Target: the exonuclease domain of PolC-type DNA polymerase III from Halalkalibacterium halodurans.

Target sequence: FVVFDVETTGLSAVYNKIIELAAVKVKNGEIIDRFERFADPHEPLTNTIIELTGITDDMLKGQPEVEQVLNEFHAFIGDAVLVAHNASFDMGFLNTGFQKMGLGEAKNPVIDTLELGRFLYPTLKNHRLNTLCKKFDIELVSHHRAIYDAEATGHLL

Starting binder sequence: QSLDDLSPSEKADFRAYRRYAIKLFRAKNKKERRKYYNEAQKYFSKLPKWAREQLRLAEKSLKIIAA

This is the structural model for those sequences.
Amino acid sequence: FVVFDVETTGLSAVYNKIIELAAVKVKNGEIIDRFERFADPHEPLTNTIIELTGITDDMLKGQPEVEQVLNEFHAFIGDAVLVAHNASFDMGFLNTGFQKMGLGEAKNPVIDTLELGRFLYPTLKNHRLNTLCKKFDIELVSHHRAIYDAEATGHLL
Amino acid sequence: QSLDDLSPSEKADFRAYRRYAIKLFRAKNKKERRKYYNEAQKYFSKLPKWAREQLRLAEKSLKIIAA
Repeated sequence: FVVFDVETTGLSAVYNKIIELAAVKVKNGEIIDRFERFADPHEPLTNTIIELTGITDDMLKGQPEVEQVLNEFHAFIGDAVLVAHNASFDMGFLNTGFQKMGLGEAKNPVIDTLELGRFLYPTLKNHRLNTLCKKFDIELVSHHRAIYDAEATGHLL
Repeated sequence: QSLDDLSPSEKADFRAYRRYAIKLFRAKNKKERRKYYNEAQKYFSKLPKWAREQLRLAEKSLKIIAA
């Protein structure tokens, strides 16, 4: 499995850009590799995004272009099963980027832990990642940093 | 149509499907995952077609986890 998470400048895969992409590769229940990259969007972040993610303009200045990050991620994921919480959001950004680069859409199987959580545990107050982590006593160090969210999602599996 | 519209017997089959899906999701080895997936499938197949279609994403995920 490759469990991943993105942070973005906004909600639209068409108009907004990836600023952080993080993943863990899980084999036999163990994390065997990690991917963590910032991407420079070449535009200022809104105060809302800064507050939500904890990512600042200074953290992104001089980081690689999103195309380079996605090219490396494309090689990292190979043919693995992809896992994300609310996966349609994250896959939307990946596939929009891959299409622009001429790589085509990812054909990997996808598991959405939000959808699966709603099915398995419908009586929870909500199915946000922190709620599921609390239910299973999984530590969530920083909810809005992609690497920690990817690690927490991997432990739900 | 809503899963709340299932008959009492169909709701029992749905709850059994979910119980084995939870066991599958929490299983720690491939043998147990395959076992619980096979059990879940017995109850999933008893559900009406419209209910199976509404559960298609969850079922797809369970199949991948069990592989």

All structures and binding effects here are computed rather than measured, and only experiments could confirm them.

## Mutant 1

Ser61Met/Ile64Tyr in the binder is predicted to be harmful. In the starting design's third helix, Ser61 rests against target Ile111 and Leu116, and Ile64 against target Val81, Pro109 and Ile111. With both side chains enlarged, the binder cannot be placed reliably, possibly because of crowding. The starting design remains the parent sequence, on which the next mutations are made.

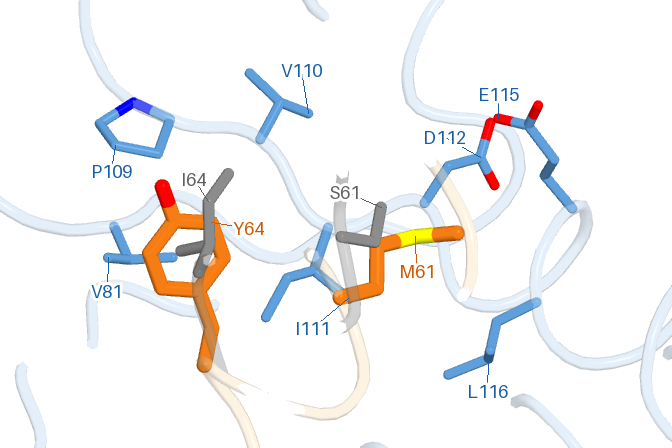
Ser61Met and Ile64Tyr, with old side chains in gray, new ones in orange, and target residues including Val81, Ile111 and Leu116 in blue. Dashes in these pictures mark polar contacts in a single prediction; the discussion ignores those that don't recur across predictions.

## Mutant 2

With Arg18Ala/Glu53Lys/Ser61Ile, predicted binding is much weaker. In the parent sequence, Arg18 of the first helix lies against target Phe119, Leu120 and Pro122, while binder Glu53 has no steady partner. Alanine cannot cover the same surface as arginine, but the charge reversal and the branched side chain at 61 may also contribute to the uncertain docking.

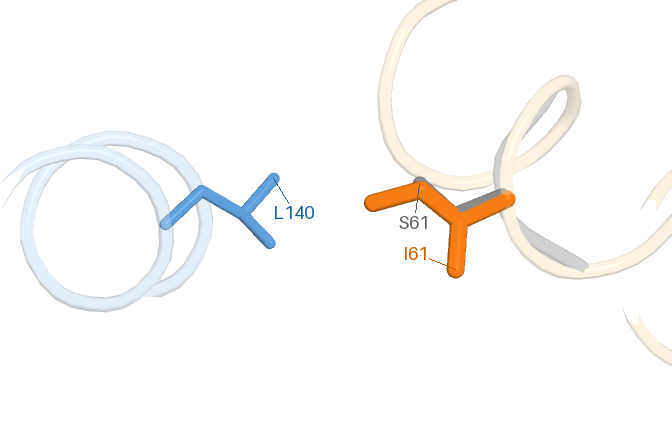
Ser61Ile with target Leu140, the parent overlaid on the mutant's pose.

## Mutant 3

Ala21Glu/Ile64Val has a strongly negative predicted effect. Binder Ala21 sits against target Phe119, whose aromatic ring is probably a poor neighbor for a carboxylate. Valine also shortens the binder's reach toward target Val81, Pro109 and Ile111. No dependable complex emerges to show which matters more.

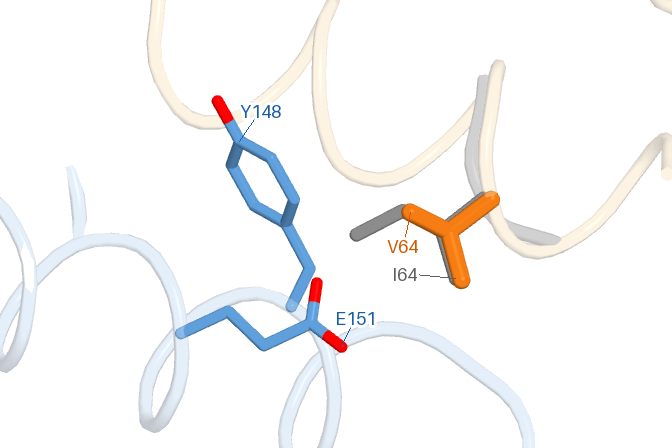
Ile64Val with target Tyr148 and Glu151, the parent overlaid on the mutant's pose.

## Mutant 4

Arg18Ala/Gln41Arg is predicted to be very harmful. Binder Gln41, in the second helix, is outside the parent interface, so suspicion falls on losing the Arg18 side chain from target Phe119, Leu120 and Pro122. The binding mode is again unresolved, though neither mutation is tested alone.

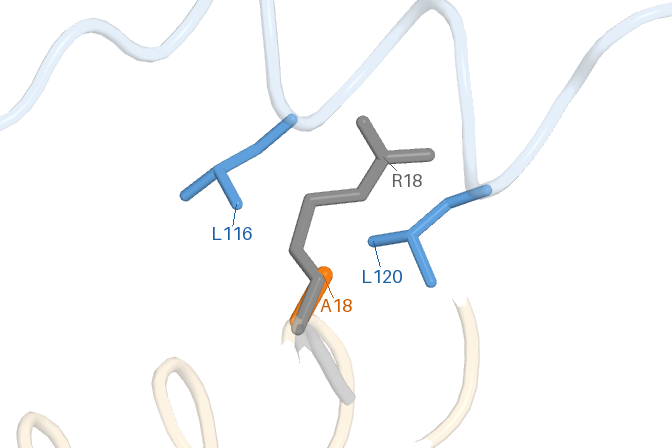
Arg18Ala with target Leu116 and Leu120, the parent overlaid on the mutant's pose.

## Mutant 5

For Leu57Ile/Ser61Asn/Ile65Leu, predicted binding is stronger. Binder Asn61 keeps serine's contact with target Leu116 and adds hydrogen bonds to target Glu115 and the Asp112 backbone, suggesting that its longer amide suits this polar spot. Binder Leu65 settles against target Phe1 and Ile111, where isoleucine only grazed the surface, and binder Ile57 still meets target Glu115.

Elsewhere, binder Phe25 gains contact with target Tyr121, and binder Leu62 with target Leu116. The three mutations share the credit, and all enter the parent sequence.

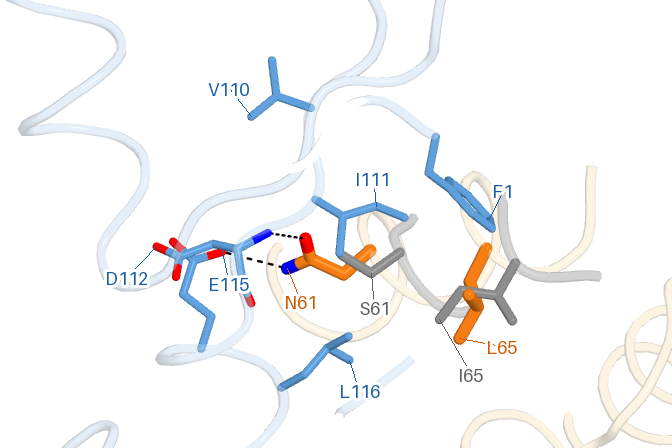
Ser61Asn and Ile65Leu with target Phe1, Ile111, Asp112, Glu115 and Leu116.

## Mutant 6

Arg26Met/Leu55Phe makes predicted binding much weaker. In the parent sequence, Arg26 leans on target Phe136 and Leu55 on target Phe119. The mutant has no trustworthy placement, so contacts cannot say whether the lost charge or the bulkier ring is responsible.

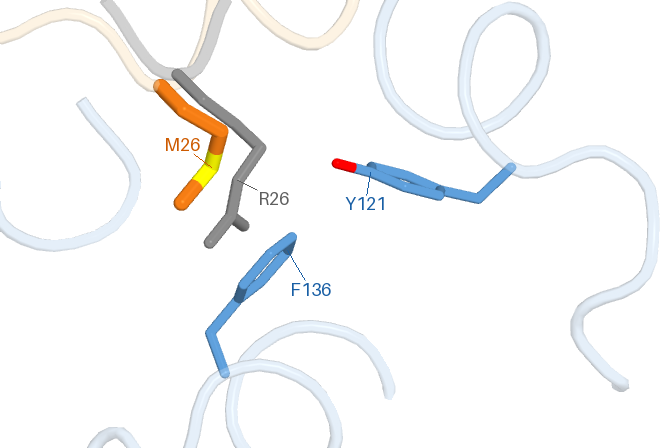
Arg26Met with target Tyr121 and Phe136.

## Mutant 7

Ile22Lys/Ile57Tyr is predicted to be harmless, with no clear gain. Binder Lys22 keeps isoleucine's contacts with target Leu120 and Tyr121, plausibly through the hydrocarbon part of its side chain. Binder Tyr57 only brushes target Glu115, while binder Arg26 gains a hydrogen bond to the backbone of target Leu156. These shifts may offset each other, and neither mutation is kept.

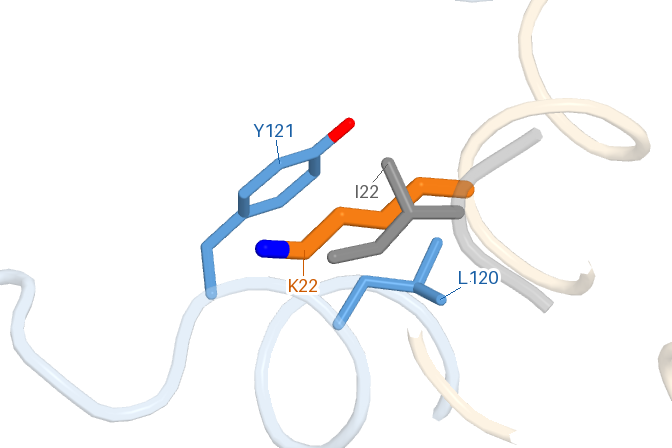
Ile22Lys with target Leu120 and Tyr121.

## Mutant 8

For Phe14Ile/Leu62Ile, the predicted effect is strongly negative. The parent sequence sets Phe14 against target Phe119 and Leu62 against target Leu116. Both replacements are hydrophobic, yet no well-defined complex results, which suggests that ring shape or side-chain branching matters here.

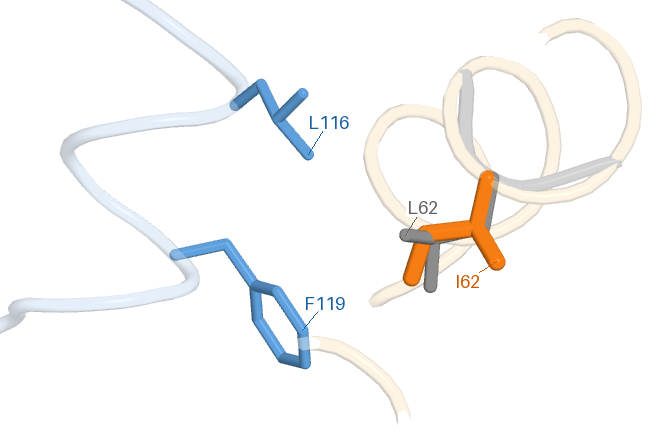
Leu62Ile with target Leu116 and Phe119, the parent overlaid on the mutant's pose.

## Mutant 9

Arg18Ala/Ile57Phe/Leu65Ala is predicted to be very harmful. The alanines trim binder side chains that cover separate patches, one around target Phe119 and the other at target Phe1 and Ile111. Phenylalanine adds bulk where the parent meets target Glu115. Lost packing could explain why the binder's position becomes uncertain.

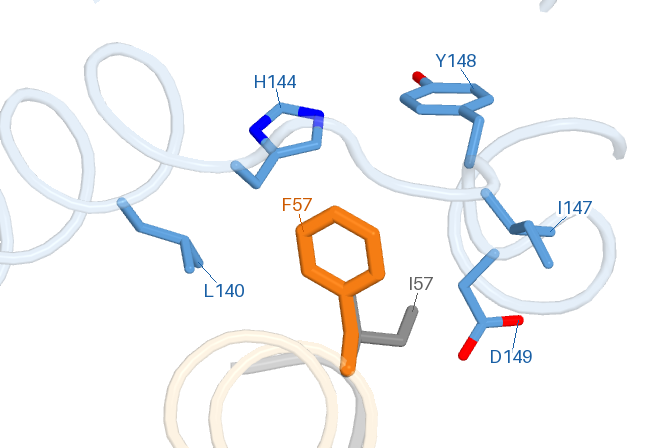
Ile57Phe with target Leu140, His144, Ile147 and Tyr148, the parent overlaid on the mutant's pose.

## Mutant 10

With Ile22Phe/Phe25Trp/Arg26Met, predicted binding is far weaker. Binder Phe25 normally fits among target Leu116, Leu120, Tyr121 and Leu156, with binder Ile22 and Arg26 alongside. Two enlarged side chains on neighboring helical turns may overfill this area, although the modelled complex is too doubtful to confirm it.

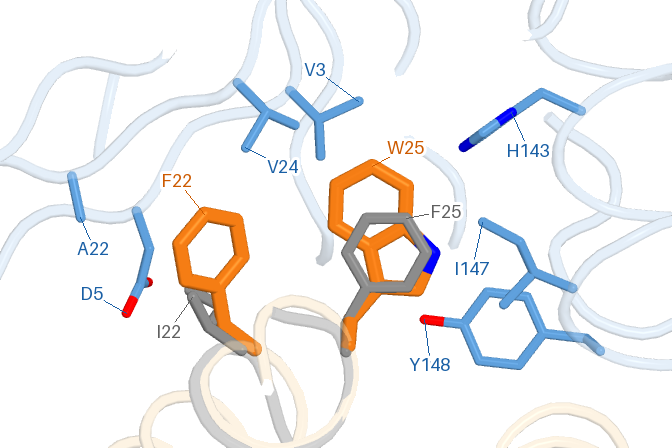
Ile22Phe and Phe25Trp with target Val3, His143, Ile147 and Tyr148, the parent overlaid on the mutant's pose.

## Mutant 11

Phe25Tyr/Ile64Phe has a large negative predicted effect. Tyrosine brings a hydroxyl to a binder position surrounded largely by target leucines, and phenylalanine puts a ring where isoleucine meets target Val81, Pro109 and Ile111. Either an unsatisfied polar group or excess bulk could account for the lack of a settled binding mode.

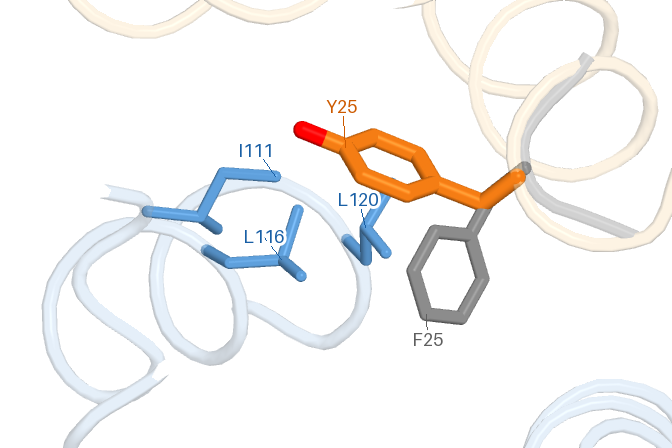
Phe25Tyr with target Ile111, Leu116 and Leu120, the parent overlaid on the mutant's pose.

## Mutant 12

Ala21Gly/Lys60Arg is predicted to be helpful. Binder Lys60 has no consistent target contact, whereas Arg60 forms a salt bridge with target Glu115, perhaps aided by its longer reach and broad guanidinium group. Binder Gly21 gives up alanine's contact with target Phe119 and only skims target Leu120. The salt bridge is the more obvious explanation, but it is not isolated. Both mutations join the parent sequence.

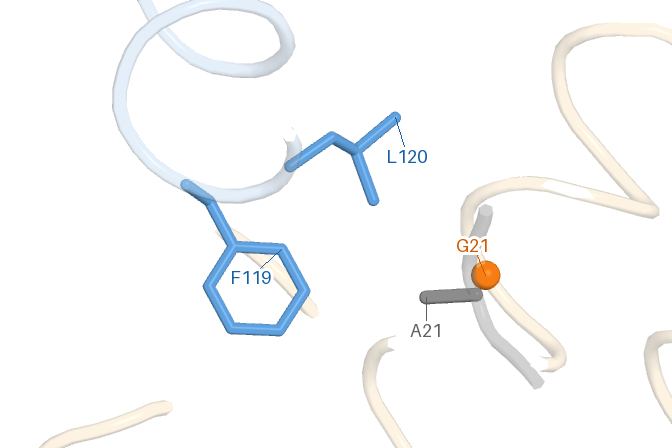
Ala21Gly with target Phe119 and Leu120.

## Mutant 13

Gly21Ala/Phe25Gly leaves predicted binding much weaker. Alanine at binder position 21 is compatible with the earlier parents, so Phe25Gly is the likelier reason that docking becomes unreliable. It removes the ring that spans target Leu116, Leu120, Tyr121 and Leu156, and may also loosen the first helix.

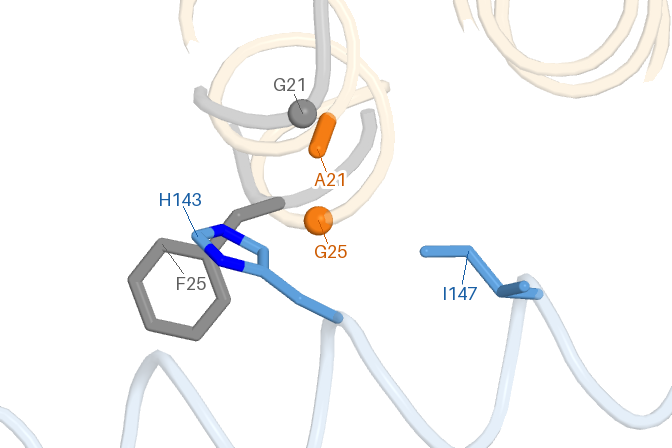
Gly21Ala and Phe25Gly with target His143 and Ile147, the parent overlaid on the mutant's pose.

## Mutant 14

For Arg26Gln/Asn29Ser, the predicted effect is slightly positive. Binder position 26 trades arginine's packing against target Phe136 for a hydrogen bond from glutamine to target Tyr121, a reasonable partner for an amide. Binder Ser29, in a loop, makes only glancing contact with target Asn28, as its predecessor does. The new bond may explain the small gain, and both mutations are carried forward.

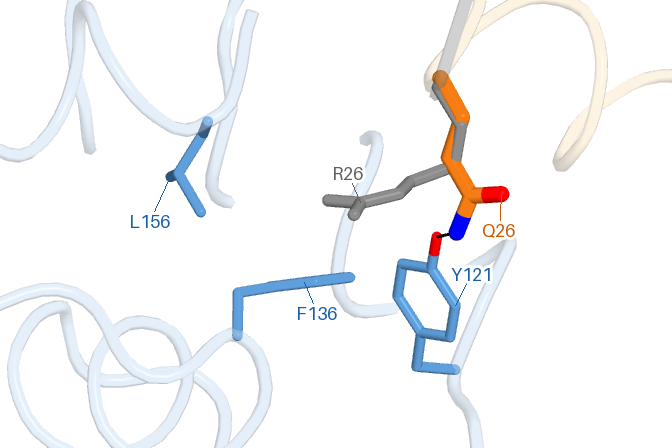
Arg26Gln with target Tyr121, Phe136 and Leu156.

## Mutant 15

Gln26Arg/Asn61Ile is predicted to be very harmful. Binder Arg26 returns to target Phe136, giving up the bond to target Tyr121. Binder Ile61 touches target Ile111 and Leu116, but its side chain cannot hydrogen bond to target Asp112 or Glu115. Binder Lys28, Arg33 and Ile57 also lose contact with target Gly29, Phe1 and Glu115, respectively. Since earlier parents tolerate Arg26, losing the amide at 61 probably costs more.

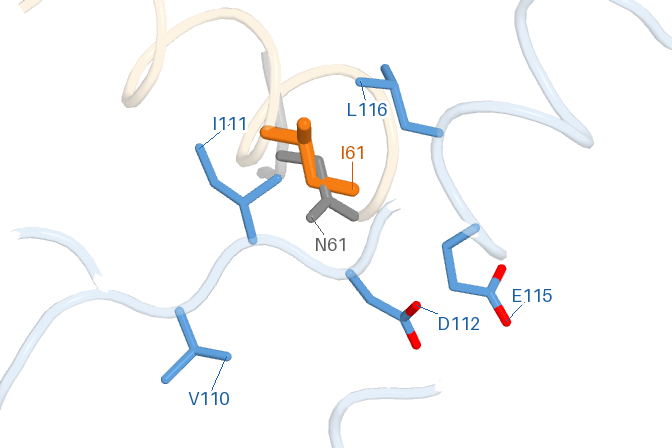
Asn61Ile with target Ile111, Asp112, Glu115 and Leu116.

## Mutant 16

With Lys28Val/Arg33Met/Leu55Val, predicted binding is far weaker. In the parent sequence, loop residue Lys28 lies against target Gly29 and Leu157 and hydrogen bonds to the latter's backbone. Binder Arg33 meets target Phe1, and binder Leu55 meets target Phe119. All three replacements are shorter and two remove a charge, which may be why no convincing complex appears.

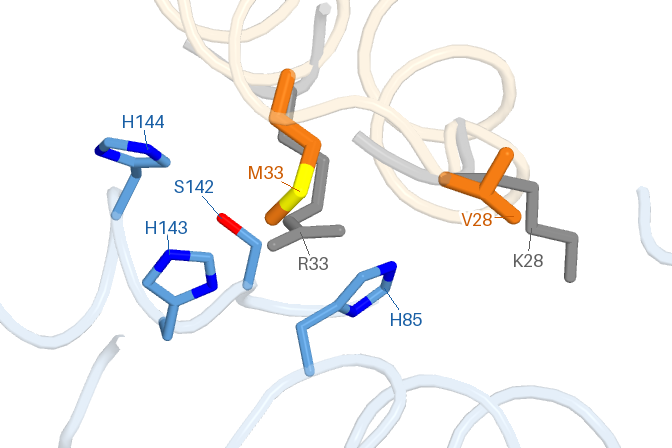
Lys28Val and Arg33Met with target His85, Ser142, His143 and His144, the parent overlaid on the mutant's pose.

## Mutant 17

Phe25Val/Asn61Tyr has a strongly negative predicted effect. Binder Tyr61 preserves the hydrogen bonds to target Asp112 and Glu115, so those bonds alone are not enough. Binder Val25 reaches target Leu120 and Leu157 but leaves target Leu116, Tyr121 and Leu156. Nearby, binder Gln26 and Lys28 lose their hydrogen bonds to the target. The missing ring may unseat this region, or the bulky tyrosine may shift the binder.

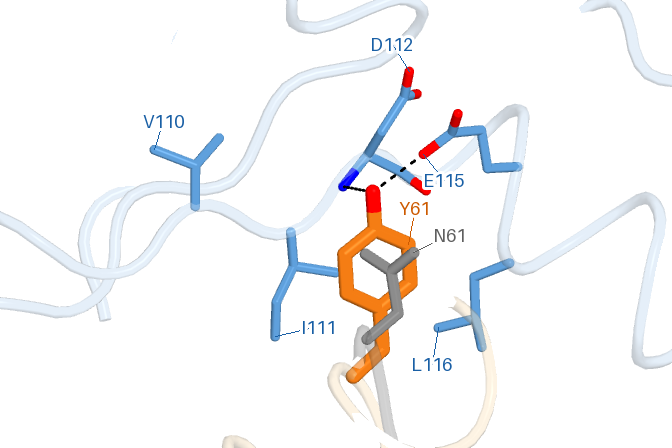
Asn61Tyr with target Ile111, Asp112, Glu115 and Leu116.

## Mutant 18

Lys28Tyr/Arg33Phe/Ile64Val is predicted to be very harmful. Rigid rings replace the flexible, charged binder side chains that meet target Gly29, Leu157 and Phe1, while valine offers less surface to target Val81, Pro109 and Ile111. The resulting arrangement is too uncertain to separate these effects.

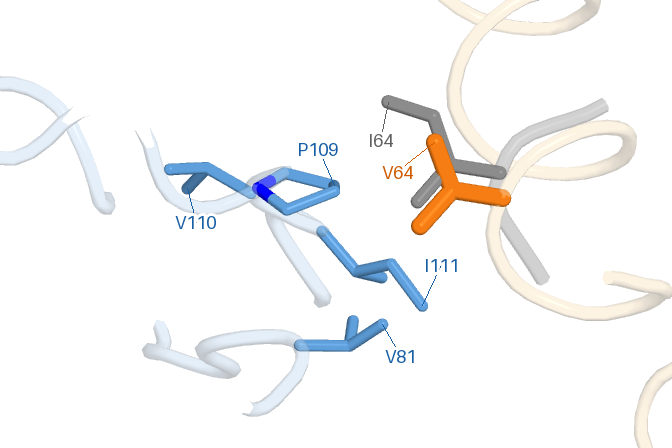
Ile64Val with target Val81, Pro109, Val110 and Ile111.

## Final design

The best design is mutant 14, with far stronger predicted binding than the start. It carries Ala21Gly/Arg26Gln/Asn29Ser/Leu57Ile/Lys60Arg/Ser61Asn/Ile65Leu.

Final binder sequence: QSLDDLSPSEKADFRAYRRYGIKLFQAKSKKERRKYYNEAQKYFSKLPKWAREQLRIAERNLKILAA

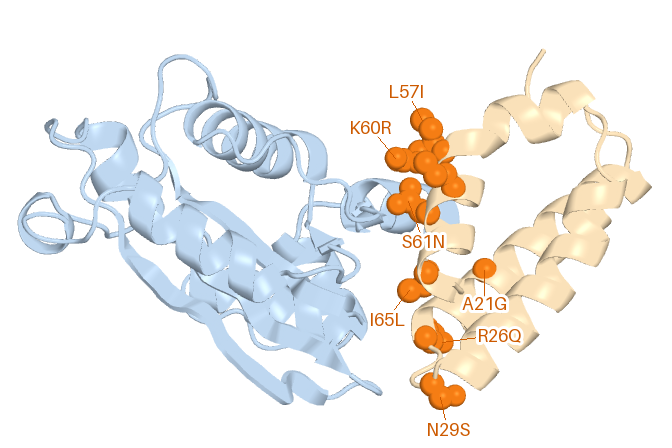
The final complex, with the target in pale blue, the binder in pale orange and side chains that differ from the start as orange spheres.

## What the predictions favor

The predictions favor closely fitted packing over target Leu116, Phe119, Leu120 and Tyr121. Binder Phe14, Tyr17, Arg18, Leu55 and Ala58 gather around target Phe119, while binder Ile22, Phe25 and Leu62 cover the rest. Aliphatic side chains at binder positions 64 and 65 serve a second patch around target Ile111.

The favored polar groups on the binder are a compact amide at 61 for target Asp112 and Glu115, arginine at 60 for target Glu115 and, more tentatively, glutamine at 26 for target Tyr121. Long, basic side chains at binder positions 28 and 33 reach target Leu157 and Phe1. Binder positions 22 and 57 show some tolerance for change.

Because every mutant combines mutations, the cautions are inferences. In the binder, the predictions argue against shortening Arg18, placing an acid at 21, replacing Phe25, Leu55 or Ile64, putting hydrophobic or bulky residues at 61, and making 28 and 33 hydrophobic. They favor preserving the shape of the existing nonpolar contacts and adding polar groups where the target offers a partner.